# Mutating a minibinder against a phage head-tail adaptor

The target was a phage head-tail adaptor.

Target sequence: MKLAISRLNHLIDFGVTEQVDTGTIDGTTAQFVSKQRLHCAFYQRSQSQQYSLLGTKLEDTIVVAVRSQYHVDKSMLAQIDGDVDVTYRIVAISRDDSHSLQRYDLITLKDVTKGDE

Starting minibinder sequence: SSMEEDLREIRRLIRRLGEENPSLREDLEEIESFYDKAERYFDEGDYLNTRQSVLFLLGLMEEVREELEPSSEENVRRLERAAFEVLRQ

Predicted complex (target, then binder):
Amino acid sequence: MKLAISRLNHLIDFGVTEQVDTGTIDGTTAQFVSKQRLHCAFYQRSQSQQYSLLGTKLEDTIVVAVRSQYHVDKSMLAQIDGDVDVTYRIVAISRDDSHSLQRYDLITLKDVTKGDE
Amino acid sequence: SSMEEDLREIRRLIRRLGEENPSLREDLEEIESFYDKAERYFDEGDYLNTRQSVLFLLGLMEEVREELEPSSEENVRRLERAAFEVLRQ
Repeated sequence: MKLAISRLNHLIDFGVTEQVDTGTIDGTTAQFVSKQRLHCAFYQRSQSQQYSLLGTKLEDTIVVAVRSQYHVDKSMLAQIDGDVDVTYRIVAISRDDSHSLQRYDLITLKDVTKGDE
Repeated sequence: SSMEEDLREIRRLIRRLGEENPSLREDLEEIESFYDKAERYFDEGDYLNTRQSVLFLLGLMEEVREELEPSSEENVRRLERAAFEVLRQ
């Protein structure tokens, strides 16, 4: 794959929202709980690619690359580089079905922190 | 045009570019693999993933564009136009 993939020098956490006991009268609160942590790289879209997305459902998405050997559950939420203020939903996973020894899956993510689904 | 018509045009043009540019066979096979993913998503009714697969193939086309035969320029433009139509739907 000749996509603009640099080194896998970022971390992505895939997980779920769980109700966690606060120990107070409020009972529980929703918190992101990581189930899987992988190294990732950002796929850098060209300016032409980004321009073609304006006004589409993909406009506000990003793409990360992870090694294909790991299974990622599409139903998981994600956080990158420990940034708990930004939570992503997985929109798509494009699996690398080549015979290369270094295979990468491309995971399209949408920021849903402000309830955008 | 419909998304189905635009996808068929993309496939036709990828294959024509392969015939015009045999030295880029491996690159054009990779581009066709993303088209195949788009076609599968389209057949499943997953139009968001259809568009994403088309966007990836456009990125690969950009990487090889300067290596293509000059006579292929019009077919590249037609491919890009059909891909943009898929993305807009």

All structures shown here, and every gain, loss or lack of change in affinity, were estimated by computation rather than measured.

## Leu48 to Phe, Leu55 to Asn and Gly59 to Ser

The first mutant combined Leu48 to Phe, Leu55 to Asn and Gly59 to Ser in binder helix 3, and predicted affinity decreased relative to the starting design, the initial reference. Leu48 had rested against target Leu58 and Val91, Leu55 had lain against target Gln49 and Leu53, and Gly59 had grazed target Tyr43 and Gln49.

The mutant could not be placed reliably on the target. Polar asparagine may have weakened the hydrophobic packing, or the larger side chains at 48 and 59 may have crowded it. The reference was unchanged.

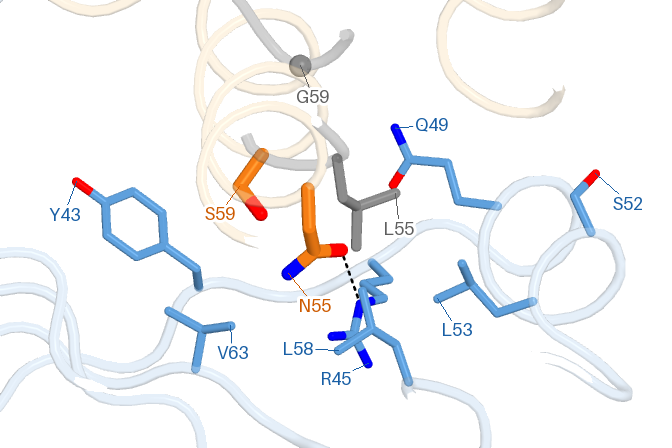
Leu55 to Asn and Gly59 to Ser, with old side chains in gray, new ones in orange, and target residues including Tyr43, Gln49 and Leu53 in blue. Here and below, any dashes link polar atoms that lie close in one sampled model; only those that persist from model to model count as bonds in the text.

## Gln52 to Trp

Changing Gln52 to Trp in helix 3 was expected to reduce affinity. The glutamine had made only light contact with target Arg45, Leu58, Val63 and Thr108, and no dependable complex emerged with tryptophan. Loose contact need not mean room for a bulky, rigid ring, which may have been too large here. Gln52 stayed.

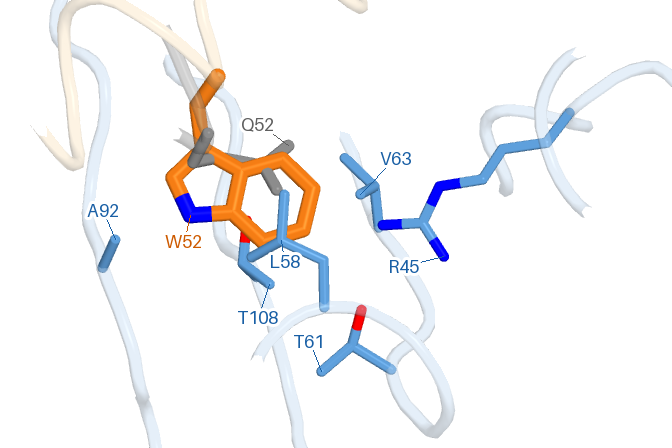
Gln52 to Trp, shown with target Arg45, Leu58, Val63 and Thr108.

## Glu63 to Met

Predicted affinity also fell with Glu63 to Met. This helix 3 glutamate had brushed target Lys2, Leu3 and Ala4, while the mutant's binding position was uncertain. A negative charge may be useful near target Lys2, although no salt bridge had been modelled. The mutation was dropped.

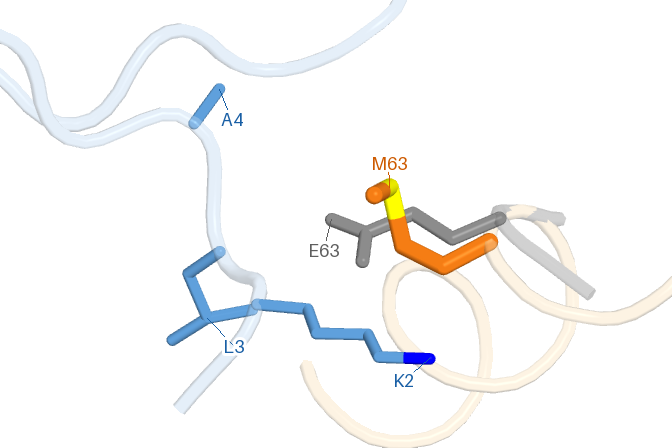
Glu63 to Met, overlaid on the reference pose beside target Lys2, Leu3 and Ala4.

## Leu48 to Ile and Arg51 to Phe

Together, Leu48 to Ile and Arg51 to Phe in helix 3 were expected to enhance affinity. Arg51 had held a positive charge close to target Lys57, whereas the neutral phenylalanine lightly touched target Leu58. At position 48, packing moved from target Leu58 and Val91 to target Lys57.

Relief of charge repulsion is a plausible explanation, and the long hydrocarbon stem of a lysine can accommodate a nonpolar neighbor. Neither mutation was tested alone, so the gain belongs to the pair. This mutant became the reference.

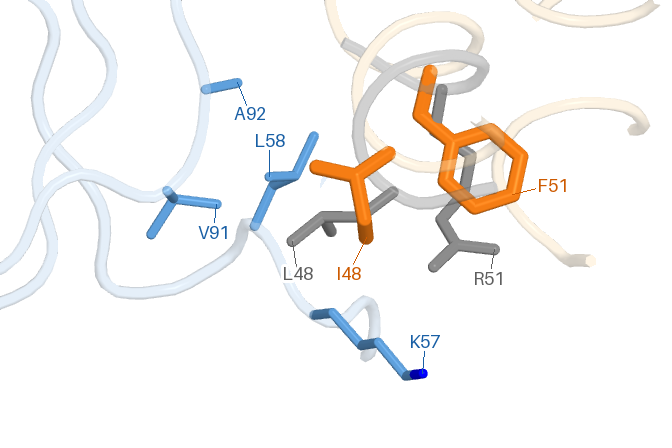
Leu48 to Ile and Arg51 to Phe, with target Lys57, Leu58, Val91 and Ala92.

## Ser53 to Gln, Glu69 to Pro and Phe84 to Arg

A mutant carrying Ser53 to Gln, Glu69 to Pro and Phe84 to Arg increased predicted affinity. Ser53 in helix 3 had lacked a stable partner, but the longer glutamine hydrogen-bonded to target Ser94. In helix 4, Arg84 replaced the phenylalanine's packing against target Ser52 with a hydrogen bond. Loop position 69 had no lasting target contact before or after.

Elsewhere, binder Phe51 settled against target Leu58, and binder Gln52 and Glu62 gained hydrogen bonds to target Arg45 and Ser48, respectively. Binder Glu30 lost its bond to the backbone of target Met1. Better pairing of polar groups may explain the net gain, and all three mutations were carried forward.

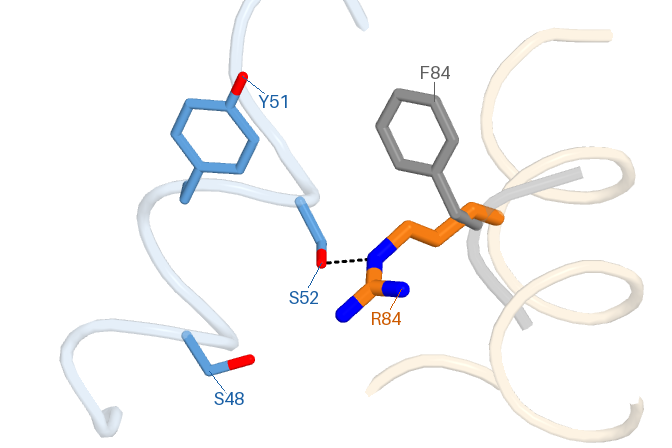
Phe84 to Arg, with target Ser48, Tyr51 and Ser52.

## Phe51 to Met

Phe51 to Met left predicted affinity essentially unchanged. Both side chains leaned against target Leu58, although binder Leu55 lost its contact with that residue in the mutant. This suggests that position 51 could use a nonpolar side chain with or without a ring. The reference kept Phe51.

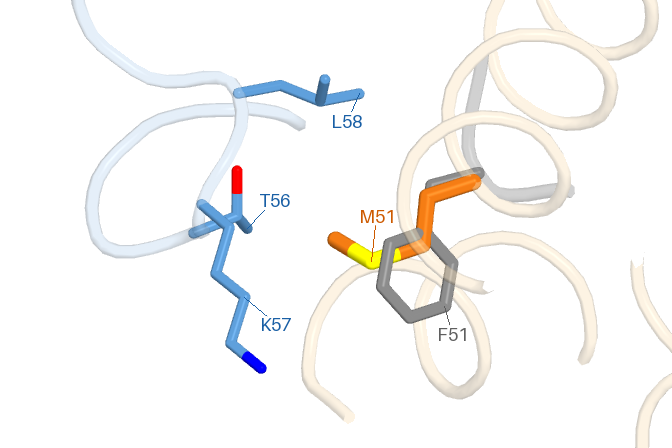
Phe51 to Met, with target Thr56, Lys57 and Leu58.

## Leu28 to Met and Val76 to Ala

Pairing Leu28 to Met in helix 2 with Val76 to Ala in helix 4 lowered predicted affinity. Neither position engaged the target consistently in either design, so the contacts do not explain the result. The pair was not adopted.

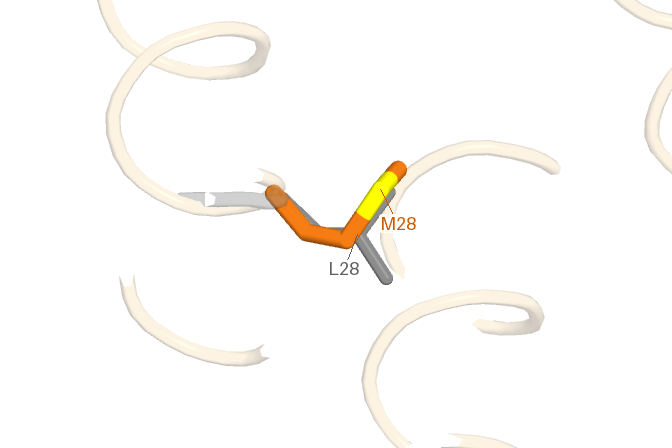
Leu28 to Met, with no target residue near enough to draw.

## Asp27 to Val, Glu30 to Trp and Leu58 to Ser

Predicted affinity dropped sharply with the binder mutations Asp27 to Val, Glu30 to Trp and Leu58 to Ser. In helix 2, Asp27 had rested against target Met1, and Glu30 had grazed target Met1 and Lys2. The binder's Leu58, in helix 3, had just reached target Ser52.

No trustworthy pose was found for the mutant. Removing acidic groups near the start of the target chain could have hurt, as could losing a leucine that may support the binder's fold. The reference stood.

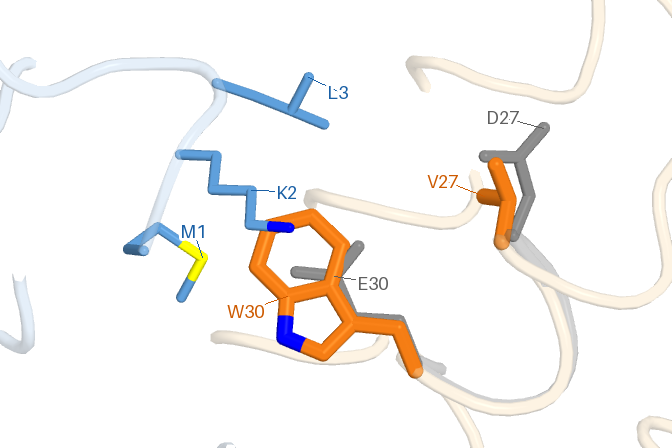
Glu30 to Trp and Asp27 to Val, with target Met1, Lys2 and Leu3.

## Leu28 to Met

On its own, Leu28 to Met was expected to enhance affinity. Neither side chain made a persistent target contact. Binder Leu55 lost its packing with target Leu58 and binder Glu62 its hydrogen bond to target Ser48, so the contacts offer no reason for the gain.

Met28 entered the reference. Because the same mutation had fared poorly alongside Val76 to Ala, the alanine was probably the liability in that pair. A combined mutant can hide a useful change.

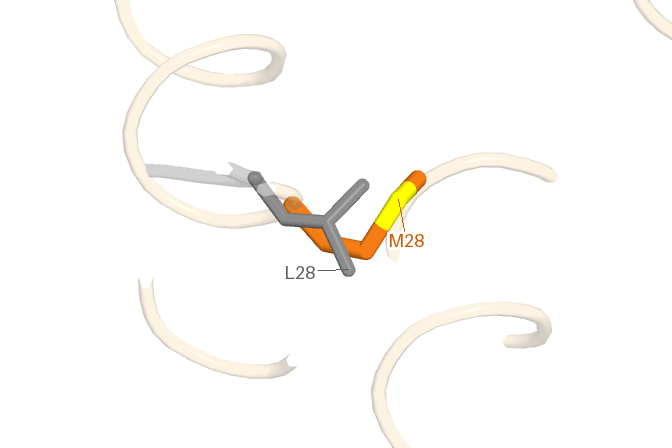
Leu28 to Met, at a position too far from the target for any of its residues to appear.

## Tyr35 to Ile

With Tyr35 to Ile in helix 2, predicted affinity decreased. Neither residue had a steady partner on the target, leaving the loss unexplained by contacts. Binder Glu62 even regained its bond to target Ser48, a reminder that an added hydrogen bond does not guarantee a better design. Tyr35 was retained.

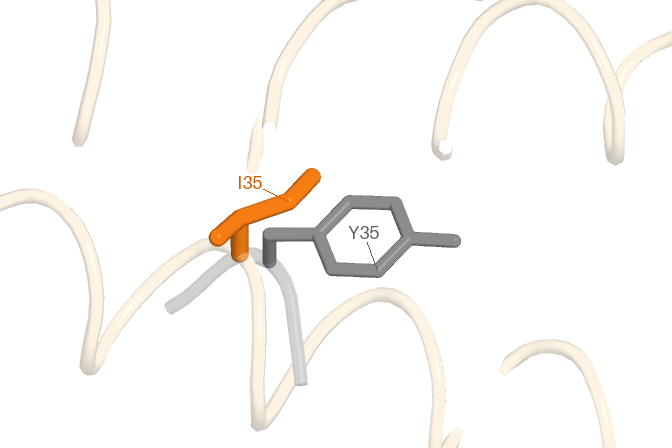
Tyr35 to Ile, with no target residue within drawing range.

## Leu58 to Thr

Mutating binder Leu58 to Thr was expected to reduce affinity greatly. Locally, a faint contact with target Ser52 gave way to one with target Gln49. Farther off, binder Ile48, Phe51 and Arg84 lost their interactions with target Ala92, Leu58 and Ser52, respectively, although binder Phe56 gained contact with target Val63.

Threonine is shorter, more polar and less favorable in a helix than leucine. Binder Leu58 may therefore have held neighboring interface residues in place, which would also fit the earlier mutant containing serine here. The leucine stayed.

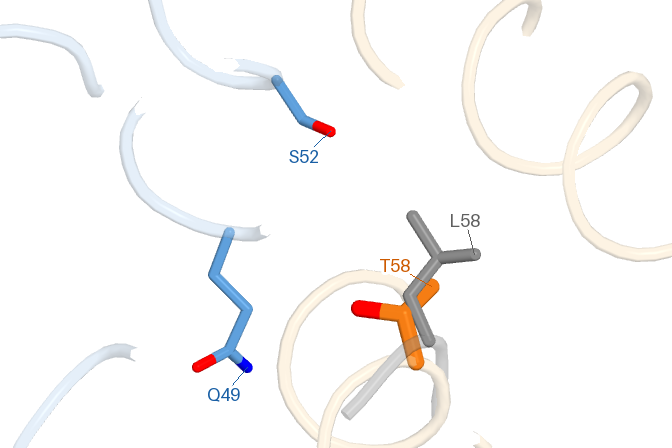
Binder Leu58 to Thr, with target Gln49 and Ser52.

## Glu30 to Met, Asn49 to Trp and Leu60 to Val

Combining Glu30 to Met, Asn49 to Trp and Leu60 to Val caused a large decrease in predicted affinity. In the reference, Glu30 hydrogen-bonded to the backbone of target Met1. Asn49 bonded to the backbone of target Ile93 and touched target Ala92, while Leu60 lay against target Met1 and Leu3.

The mutant's placement was too uncertain to assign contacts. Methionine and tryptophan probably could not reproduce those hydrogen bonds, and valine has less reach than leucine, but their separate effects are unknown. None was kept.

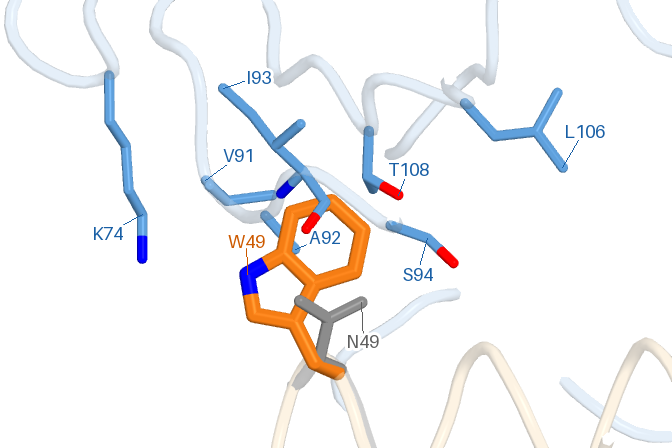
Asn49 to Trp, superimposed on the reference pose with target residues including Val91, Ala92, Ile93 and Ser94.

## Tyr41 to Trp

Tyr41 to Trp in helix 2 lowered predicted affinity steeply. The tyrosine had skimmed target Ile93, Ser94 and Arg95, and the tryptophan pressed against Ser94. Binder Lys37 gained a salt bridge to target Asp97 and binder Phe56 reached target Val63, but binder Asp27 and Glu63 both lost contact with target Met1. The larger ring may have been accommodated at the expense of the fit elsewhere. The reference did not change.

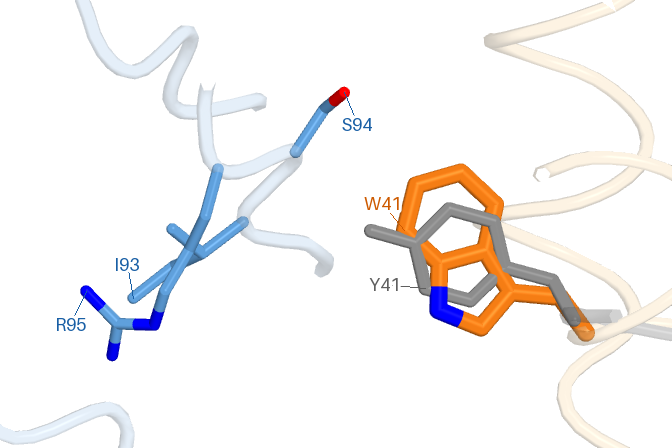
Tyr41 to Trp, with target Ile93, Ser94 and Arg95.

## Tyr41 to Gln

At the same position, Tyr41 to Gln raised predicted affinity. The ring's glancing contacts were replaced by a hydrogen bond to target Ser94, while binder Gln53 lost its own bond to that serine. Binder Ile31 gained packing against target Met1 as binder Asp27 and Glu30 lost theirs, and binder Gln52 met target Val63.

Taken together, the tyrosine, tryptophan and glutamine results suggest that this part of the target strand suits a slim, flexible polar side chain better than an aromatic one. The Gln41 mutant became the reference.

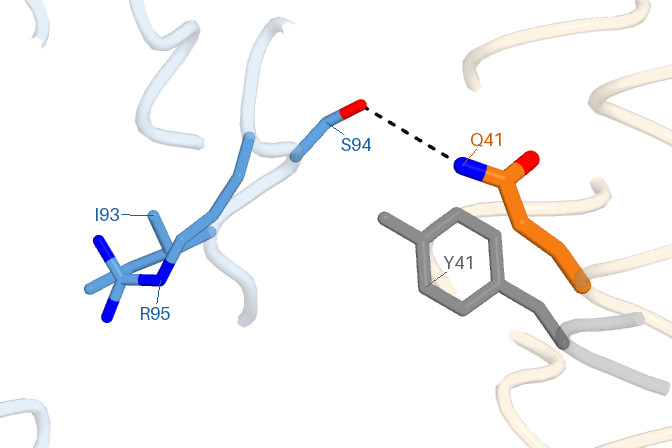
Tyr41 to Gln, with target Ile93, Ser94 and Arg95.

## Glu30 to Gln

Glu30 to Gln was expected to weaken binding considerably. The glutamate had hydrogen-bonded to the backbone of target Met1, and the mutant gave no reliable bound arrangement. Glutamine has nearly the same shape but no charge, so the carboxylate itself probably mattered at the start of the target chain. Glu30 remained.

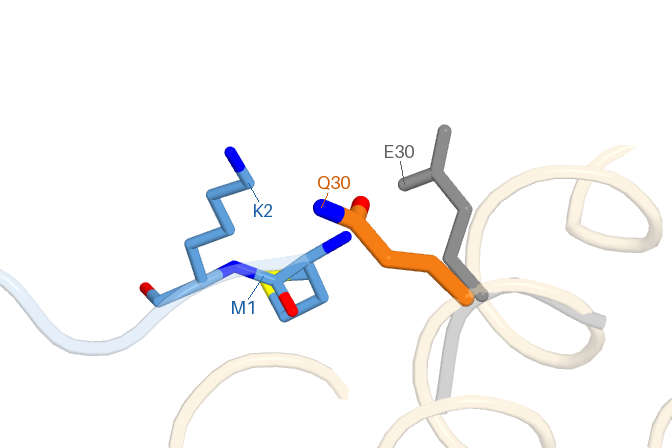
Glu30 to Gln, laid over the reference pose near target Met1 and Lys2.

## Glu30 to Asp, Phe56 to Leu and Leu87 to Phe

The mutant with Glu30 to Asp, Phe56 to Leu and Leu87 to Phe had much lower predicted affinity. Glu30 had supplied the bond to target Met1, and Phe56 had nestled among target Leu3, Tyr43 and Leu106. Leu87 in helix 4 had brushed target Ser52, Thr56 and Leu58.

Without a credible complex, the cause remained open. Aspartate keeps the charge but shortens the reach, leucine may fill the hydrophobic patch less fully, and phenylalanine at 87 may crowd the interface. All three were discarded.

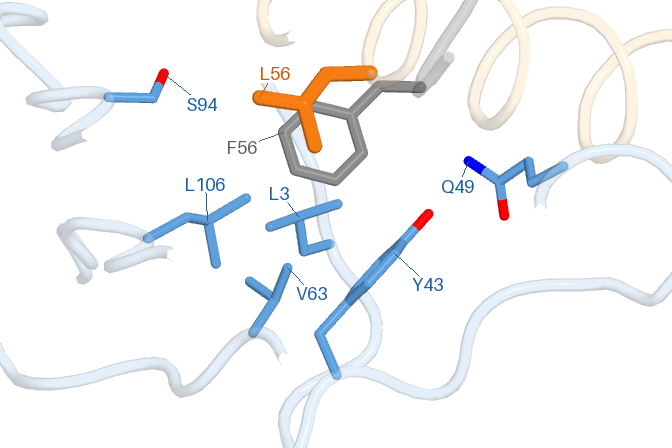
Phe56 to Leu, with target residues including Leu3, Tyr43, Val63 and Leu106.

## Glu62 to Tyr

Changing Glu62 to Tyr in helix 3 produced a large fall in predicted affinity. A hydrogen bond to target Ser46 was exchanged for packing against target Ser48. New contacts appeared, including a salt bridge from binder Asp46 to target Lys74, but binder Ile31, Gln41 and Ile48 lost their interactions with target Met1, Ser94 and Ala92, respectively. A bulky ring beside these small polar serines may have disturbed the wider interface. The reference kept Glu62.

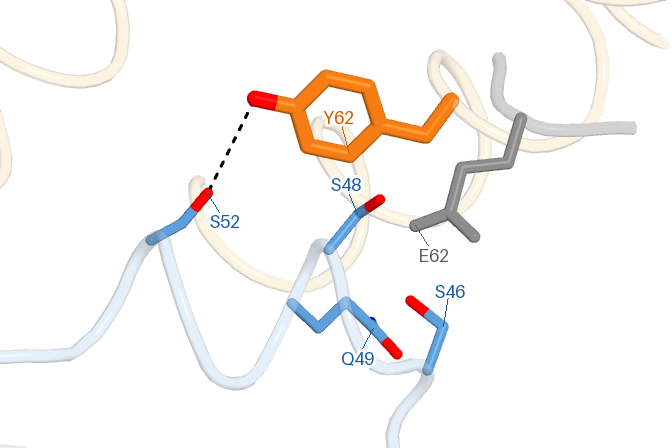
Glu62 to Tyr, with target Ser46, Ser48, Gln49 and Ser52.

## Glu62 to Arg and Val64 to Ser

Glu62 to Arg with Val64 to Ser, both in helix 3, was expected to reduce affinity severely. Glu62 had bonded to target Ser46 and Val64 had rested on target Met1, but neither replacement held a stable contact. The binder shifted, losing the contacts of its Glu30 and Ile31 with target Met1 and of its Lys37 with target Ser94.

New interactions, including a salt bridge from binder Glu44 to target Lys57, did not compensate. Charge reversal, loss of hydrophobic packing or both could have been responsible. The mutant was set aside.

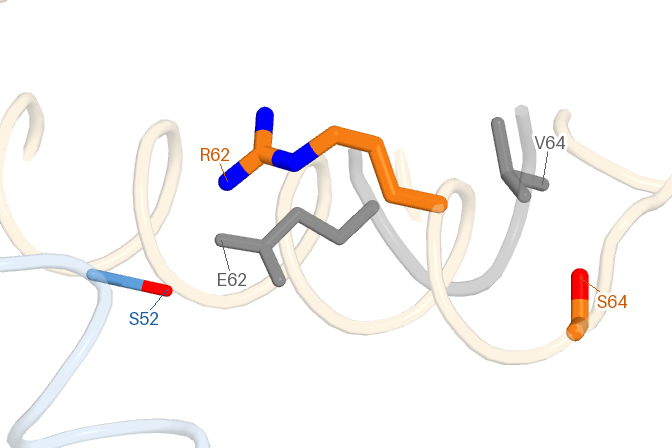
Glu62 to Arg and Val64 to Ser, with target Ser52 and the reference binder overlaid on the mutant's pose.

## The resulting design

The best design carried Leu28 to Met, Tyr41 to Gln, Leu48 to Ile, Arg51 to Phe, Ser53 to Gln, Glu69 to Pro and Phe84 to Arg. Its predicted affinity was far higher than that of the starting design, and its interface was modelled with confidence.

Final sequence: SSMEEDLREIRRLIRRLGEENPSLREDMEEIESFYDKAERQFDEGDYINTFQQVLFLLGLMEEVREELPPSSEENVRRLERAAREVLRQ

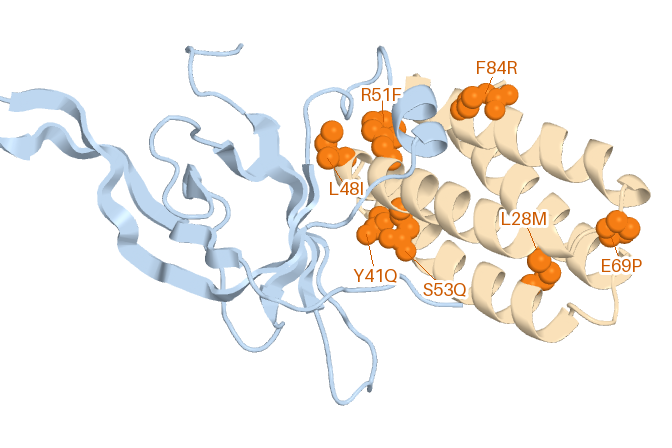
The whole final complex, with the target in pale blue, the binder in pale orange and side chains that differ from the start as orange spheres.

## What this target wants from a binder

The predictions favored an interface carried by binder helices 2 and 3, with nonpolar side chains covering the target's hydrophobic patches. Binder Phe56 met target Leu3, Tyr43 and Leu106, while binder Ile31, Phe34, Leu60 and Val64 covered target Met1 through Leu3. Binder Ile48, Phe51 and Leu55 engaged the surface around target Leu53, Lys57, Leu58 and Val91, with methionine serving about equally well at position 51.

Around this packing, they favored polar side chains able to reach their partners: glutamate at 30 for the backbone of target Met1, glutamate at 62 for target Ser46, and glutamine at 41 for target Ser94. Binder Lys37, Arg40 and Asn49 added polar links along target Ile93 through Asp97, and binder Gln52 bonded to target Arg45.

The predictions disfavored bulky aromatics at binder positions 41, 52 and 62, neutral replacements for Glu30 or Glu63, and probably a positive charge facing target Lys57. They also favored keeping binder Met28, Tyr35, Leu58 and probably Val76, even though these residues made little or no contact with the target.